# Reshaping a nanobody against Rpo11

The starting design is a 113-residue nanobody (VHH) that sits against a helix and neighbouring strands of DNA-directed RNA polymerase subunit Rpo11 from Candidatus Aenigmatarchaeota archaeon. Every structure and binding outcome here comes from computation, not measurement.

Target sequence: MNVKVLEDKKEKLLLEFEDETETITNLLATQIWNEKGEAAAVRDHPFIENPKLVVIGRNPKRLLTKASTALEEQCDEFKEKFRRALEK

Starting nanobody: QVQLQESGGGLVQPGGSLRLSCAASGTGSLSEIVGWYRQAPGKERELVASILNEDQTRYAESVEGRFTISRDNVKNTLYLQMNSLKPEDTAMYYCRDRMTESWGQGTQVTVSS

Here is the predicted structure of the unmutated complex.
């Protein structure tokens, strides 16, 4: 995964993700809305262009960091619940 | 460039309802992220609601449960259904396209006895 910064403005961040599908941009966008931010996964031509993520808010970098941390926590929660389910 | 025009404002009694519309025209359409903002006299513009799609919306705490944002991409129109209106909702209401940073000219909503 390579991440390029295409725009870095006070209230707007635009990223391009190389060697990725729309999965990462859709996950991040969804989580940013849960963090009370605004985001969109954008891809002008799905099989030719890399996926892009736009993040909008007072501090877009912080929103993205919070969203990434929340996704990591969700993965940790799944591992623990899965382990408990195997114990019955 | 997208041009935005709000409509549907007016005078209404407390407890009443209004539906605002924002039509996009010109050389573009509504973008992925669009929303409603309002400005009461002597106050700053504040977010009322924003929308990406039917599952991803955001509301100001003061309007949650009373207002519903929606969009129709075929008609290229953004809506705000405002129910249970209070005097505190009195403001000029603006639509905004967050991708192009375009604003409409506004529509006045006045809620008074």

Numbering is sequential along each chain, not by an antibody scheme, and residues are the nanobody's unless assigned to the target.

In CDR1, E32 touches target A40, and I33 lies along the target strand at E38, A39 and A40. In CDR2, L52, Q56 and R58 gather around W33 on the target helix. Target E38 takes a hydrogen bond from S50 and salt bridges from R58 and R98. From CDR3, R98 and M99 rest on target I56 and V54, respectively.

## 1. S50R

Problem: What happens when S50R puts a long, positive side chain in CDR2?

Solution: The mutant comes out far behind the starting design in the prediction. Serine hydrogen-bonds to target E38, whereas arginine leaves the nanobody without a reliable placement. Its charge complements glutamate, but it is probably too large for the space.

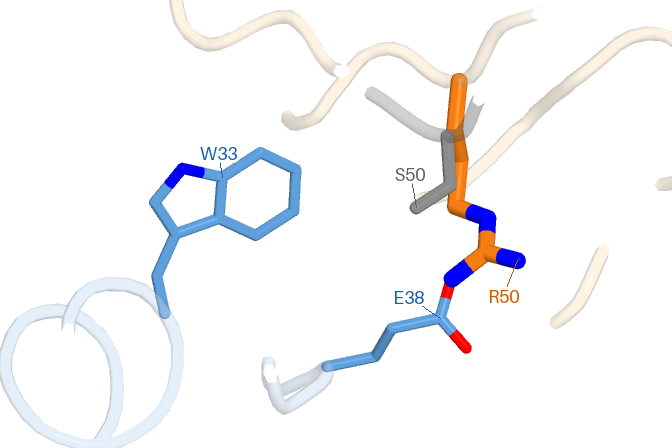
S50R beside target W33 and E38, with the old side chain gray, the new one orange and the target's residues blue. Throughout, dashed lines are the polar contacts of just the one model drawn; the discussion ignores those that don't recur across predictions.

## 2. Q56N

Problem: How does Q56N, which shortens a CDR2 amide by one carbon, fare?

Solution: It comes out ahead in the prediction and becomes the parent sequence. Asparagine gives up the hydrogen bond to target T30 but stays against target W33, which I33 and S50 now touch too. The shorter side chain may let the nanobody settle around that ring.

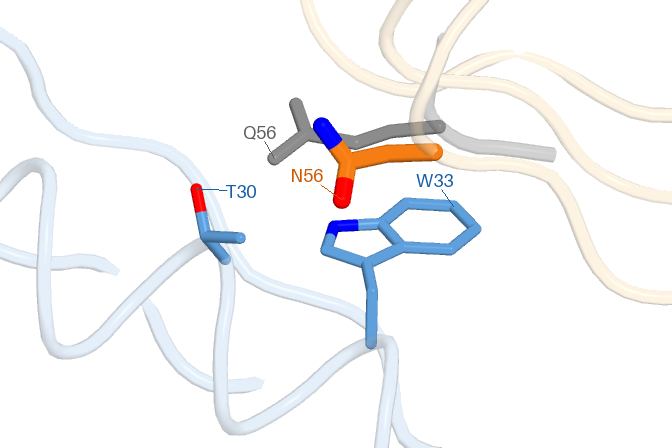
Q56N with target T30 and W33.

## 3. N56T

Problem: What does the branched threonine of N56T do at the same site?

Solution: The prediction puts it behind, so N56 stays. Both residues lie against target W33, but the mutant loses the salt bridge from R58 to target E38. Branching near the backbone may shift neighbouring residues.

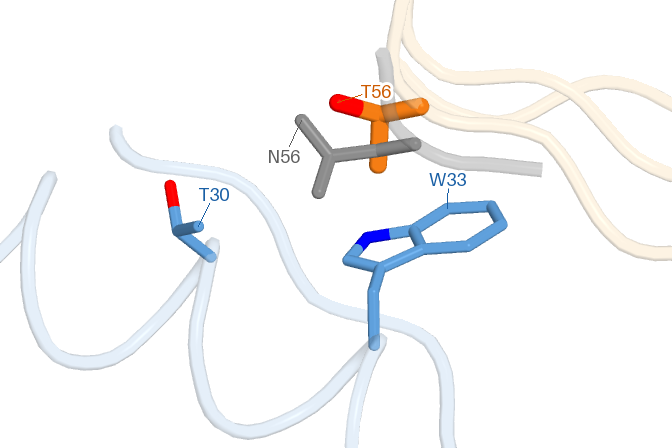
N56T near target T30 and W33.

## 4. E32Y

Problem: What follows when E32Y trades a CDR1 acid for an aromatic ring?

Solution: The mutant comes out about level in the prediction and is not kept. Tyrosine touches target A40 and V42, as glutamate does in the parent sequence, and finds no new partner.

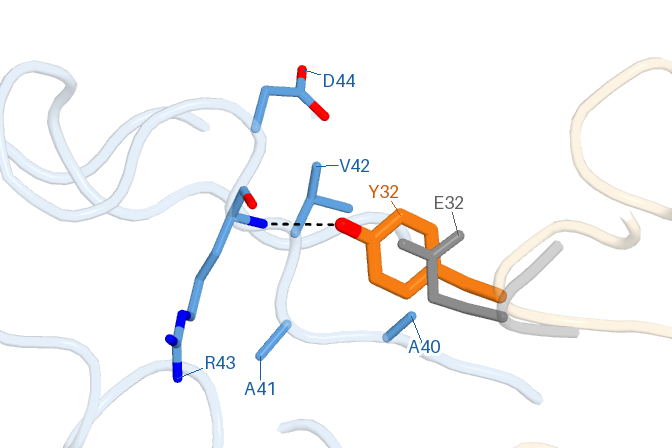
E32Y along target A40 through D44.

## 5. S50K

Problem: How does a flexible lysine, S50K, compare with serine in CDR2?

Solution: It falls far behind in the prediction. Serine touches target W33 and hydrogen-bonds to target E38, while lysine yields no trustworthy model of the complex. As with arginine, crowding probably outweighs any charge attraction.

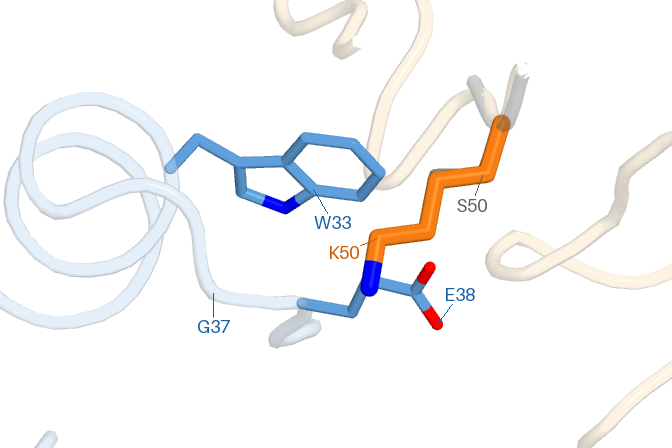
S50K laid onto the earlier design's pose, with target W33, G37 and E38.

## 6. I33L

Problem: What comes of I33L, which moves a side-chain branch in CDR1?

Solution: This mutant lands far behind in the prediction. Isoleucine fits against target W33, E38, A39 and A40, but with leucine the docking becomes uncertain. The two are alike in size and hydrophobicity, so shape is the likely cause.

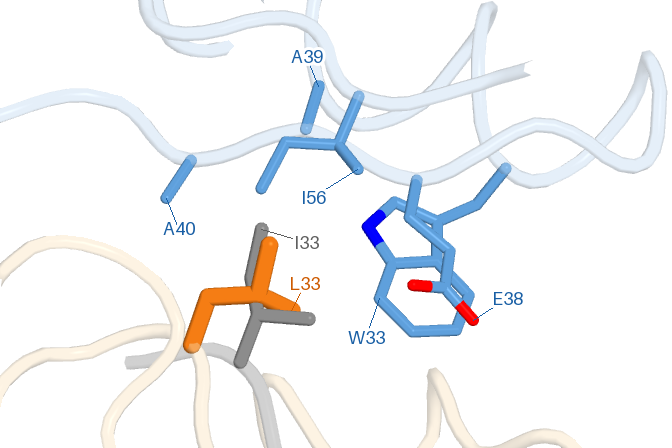
I33L among target W33, E38, A39, A40 and I56.

## 7. E32Q

Problem: What is the effect of removing a CDR1 charge with E32Q?

Solution: The predicted result is roughly a tie, and E32 remains. Glutamine keeps the contact with target A40, loses target V42 and hydrogen-bonds to the backbone of target A41. The gain and loss may cancel.

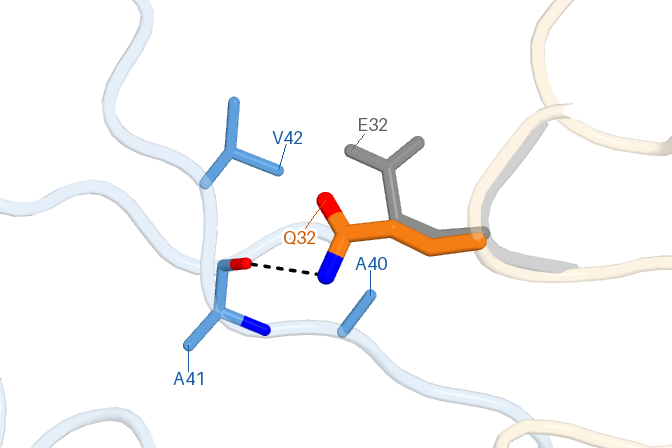
E32Q beside target A40, A41 and V42.

## 8. S50N

Problem: Where does S50N, a neutral and polar CDR2 substitution, leave the design?

Solution: It comes out behind in the prediction. Asparagine preserves the hydrogen bond to target E38 and presses against that residue, but loses serine's contact with target W33. Even modest extra bulk seems to disturb the fit.

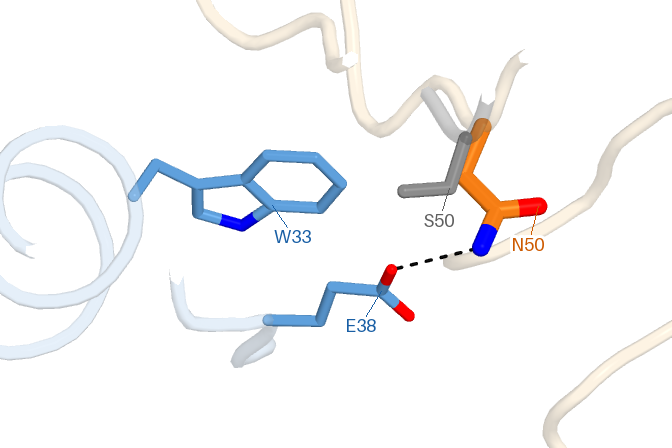
S50N with target W33 and E38.

## 9. L52N

Problem: What happens when L52N makes a hydrophobic CDR2 position polar?

Solution: The mutant moves ahead in the prediction, making Q56N+L52N the parent sequence. Leucine touches target W33 and A40; asparagine keeps the former and hydrogen-bonds to the backbone of target A39. Neighbouring N53 also bonds to the backbone of target A41.

Amides suit exposed strand backbone, which may outweigh the costs: I33 leaves target W33, R58 loses its salt bridge to target E38, and E32 now lies near the like-charged target D44.

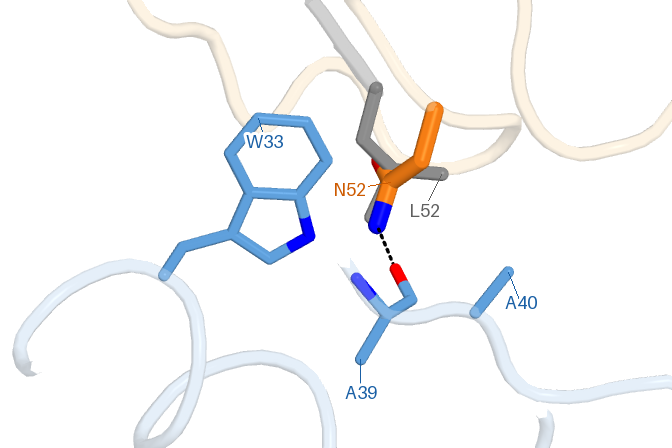
L52N against target W33, A39 and A40.

## 10. R98Q

Problem: How does the design respond to R98Q, which neutralizes a CDR3 arginine?

Solution: It drops behind in the prediction. The salt bridge to target E38 becomes a neutral hydrogen bond, contact with target I56 disappears, and N53 loses its bond to target A41. New packing by I33 and S50 apparently cannot replace arginine's charge and reach.

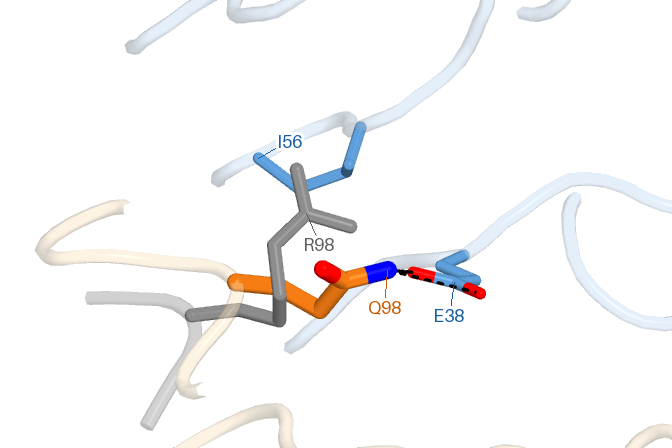
R98Q with target E38 and I56.

## 11. N56G

Problem: What results from removing a CDR2 side chain with N56G?

Solution: The mutant trails the parent sequence in the prediction. Asparagine rests on target W33, which glycine hardly reaches. I33 gains target I56, while N53 loses its bond to target A41. Less cover for the tryptophan and a looser loop are plausible causes.

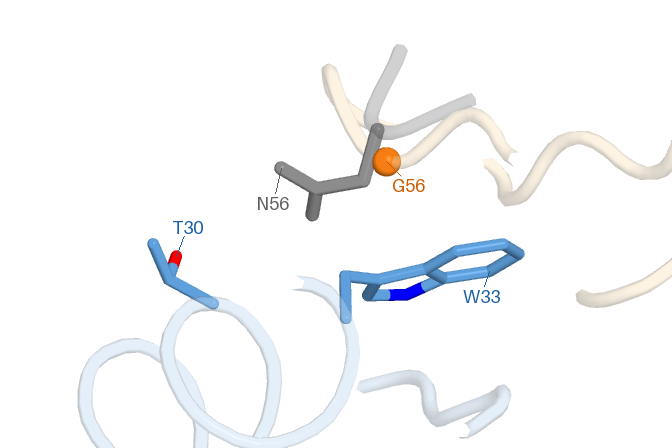
N56G near target T30 and W33.

## 12. T57I

Problem: How does T57I, a more hydrophobic choice in CDR2, compare?

Solution: It comes out behind in the prediction. Either residue only grazes target W33, so direct contacts do not explain the result. The loss of the bond between N53 and target A41 suggests an indirect effect.

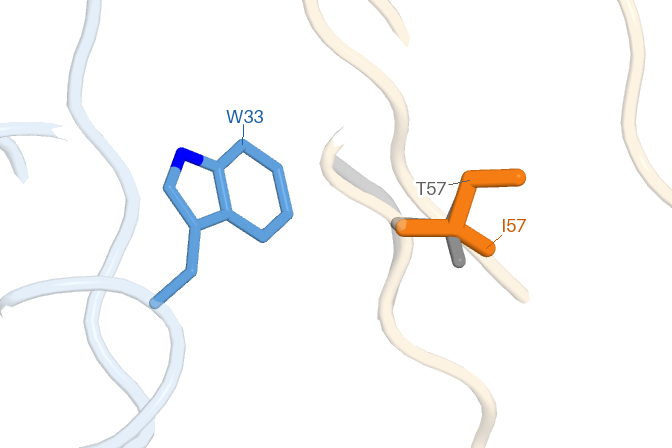
T57I and target W33.

## 13. R98D

Problem: What does reversing a CDR3 charge with R98D do?

Solution: The prediction places this mutant behind. Arginine pairs with target E38 and leans on target I56, whereas aspartate sets a negative charge beside that glutamate. Repulsion probably contributes, even though I33 picks up contact with target I56.

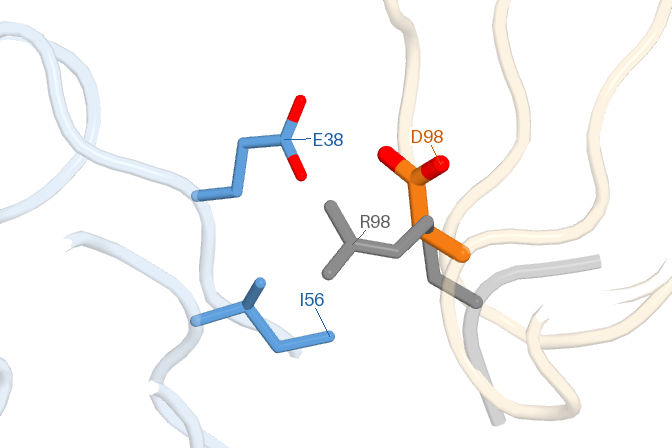
R98D beside target E38 and I56.

## 14. E32W

Problem: How does the large ring system of E32W fare in CDR1?

Solution: It finishes about even in the prediction and is not carried forward. Glutamate touches target A40 and V42 and sits near target D44; tryptophan removes that pairing of like charges and covers target A41, V42 and R43. N53 loses its bond to target A41, which may offset any benefit.

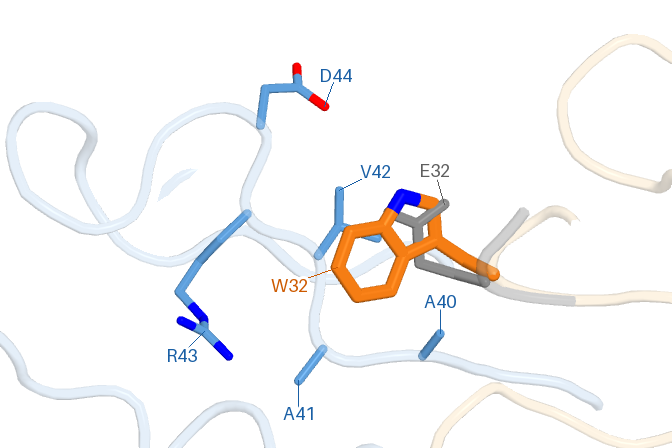
E32W along target A40 through D44.

## 15. N53F

Problem: What happens when N53F replaces a CDR2 amide with a phenyl ring?

Solution: The mutant ends up behind in the prediction. A hydrogen bond to the backbone of target A41 gives way to packing against target R43. Although E32 is no longer close to target D44, the small polar residue appears to suit this spot better.

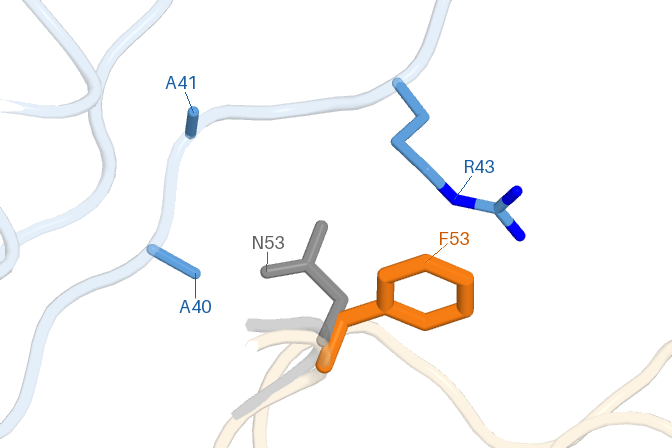
N53F with target A40, A41 and R43.

## 16. I33G

Problem: What is the outcome of placing glycine in CDR1 with I33G?

Solution: It comes out far behind in the prediction. The side chain covering target E38, A39 and A40 is gone, and no dependable binding arrangement emerges. Together with I33L, this suggests a need for both isoleucine's bulk and its shape.

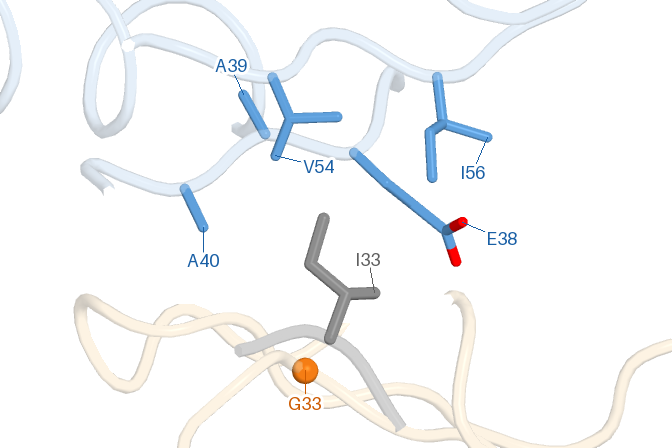
I33G laid onto the earlier design's pose, with target E38, A39, A40, V54 and I56.

## 17. E32Y

Problem: How does E32Y fare in a parent sequence carrying Q56N+L52N?

Solution: It comes out ahead in the prediction and joins the parent sequence. Tyrosine keeps the contacts with target A40 and V42 and replaces the like-charge encounter with target D44 by a hydrogen bond. S50 gains packing against target E38, while N53 loses its bond to target A41.

The same substitution makes little difference in mutant 4. L52N has probably brought position 32 within reach of target D44.

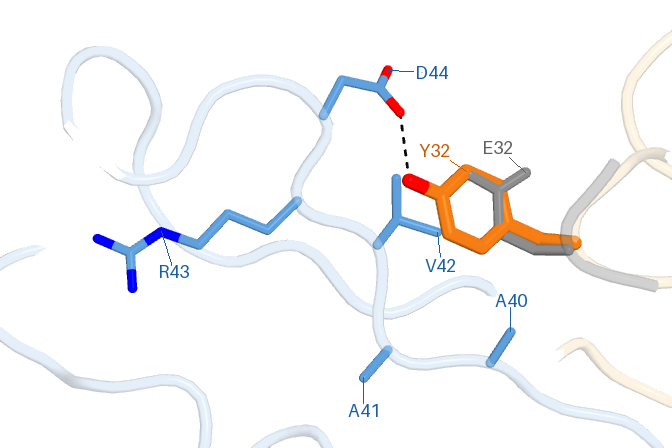
E32Y beside target A40, A41, V42, R43 and D44.

## 18. Y32L

Problem: What changes when Y32L makes this CDR1 position aliphatic?

Solution: The mutant falls behind in the prediction, so Y32 stays. Leucine still touches target A40 and V42 but cannot hydrogen-bond to target D44. Although I33 gains target I56, the result points to a role for tyrosine's hydroxyl.

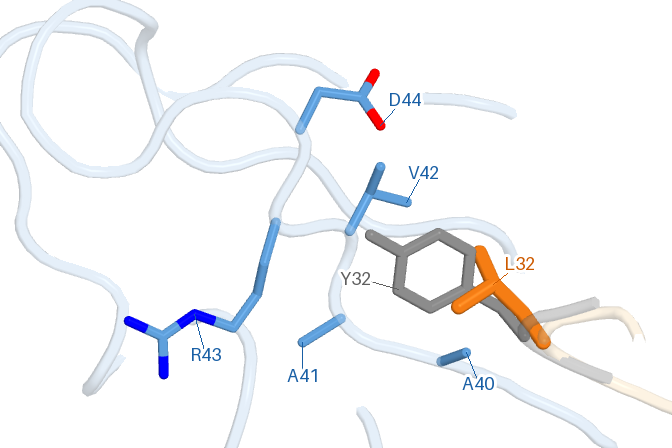
Y32L along target A40 through D44.

## 19. S50L

Problem: How does the hydrophobic substitution S50L do in CDR2?

Solution: It comes out behind in the prediction. Leucine touches target W33 and E38 as serine does, but lacks the hydrogen bond to the glutamate. Y32 leaves target A40, and R58 shifts its hydrogen bond from the backbone of target K36 to that of target G37, suggesting that the bulk displaces the interface.

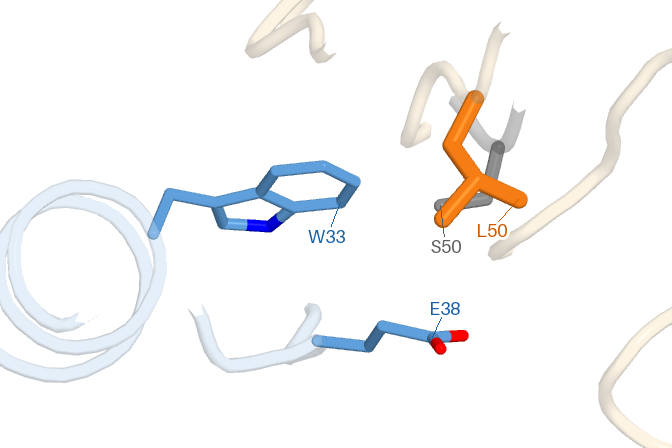
S50L with target W33 and E38.

## The resulting design

The best design is E32Y+L52N+Q56N, which comes out far ahead of the start in the prediction and has a confidently modelled interface.

Final nanobody: QVQLQESGGGLVQPGGSLRLSCAASGTGSLSYIVGWYRQAPGKERELVASINNEDNTRYAESVEGRFTISRDNVKNTLYLQMNSLKPEDTAMYYCRDRMTESWGQGTQVTVSS

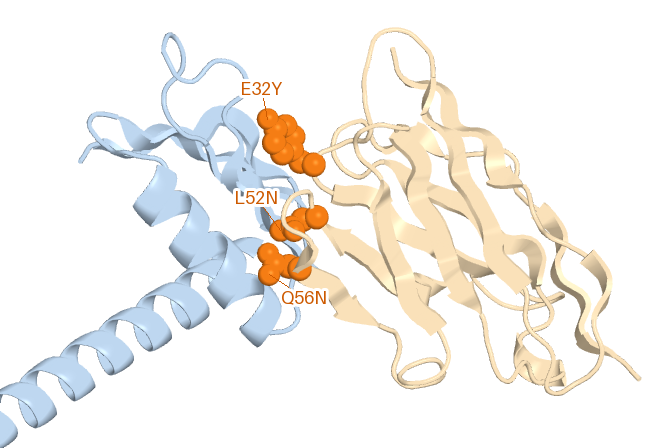
The final complex, with the target pale blue, the binder pale orange and the side chains changed by E32Y+L52N+Q56N as orange spheres.

## What does this target want from a binder?

The predictions favor a close fit around target W33 and the target strand from E38 to V42. At the centre, they prefer isoleucine at binder position 33 and a small hydrogen-bonding serine at 50. Asparagine suits both 52, where it reaches the target backbone, and 56, where it rests on target W33. With N52 present, position 32 does best with tyrosine, which both packs and bonds to target D44.

Arginine is favored over glutamine or aspartate at 98, although the final model retains only its packing on target I56, without the salt bridge. N53 and T57 fare better than the hydrophobic replacements tried. R58 contacts target W33 and K36, and M99 contacts target V54 and K12, but neither is tested by substitution.

The predictions argue most strongly against long, positive side chains at 50 and against leucine or glycine at 33. They also disfavor moderate bulk at 50, threonine or glycine at 56, and an acid at 98 facing target E38.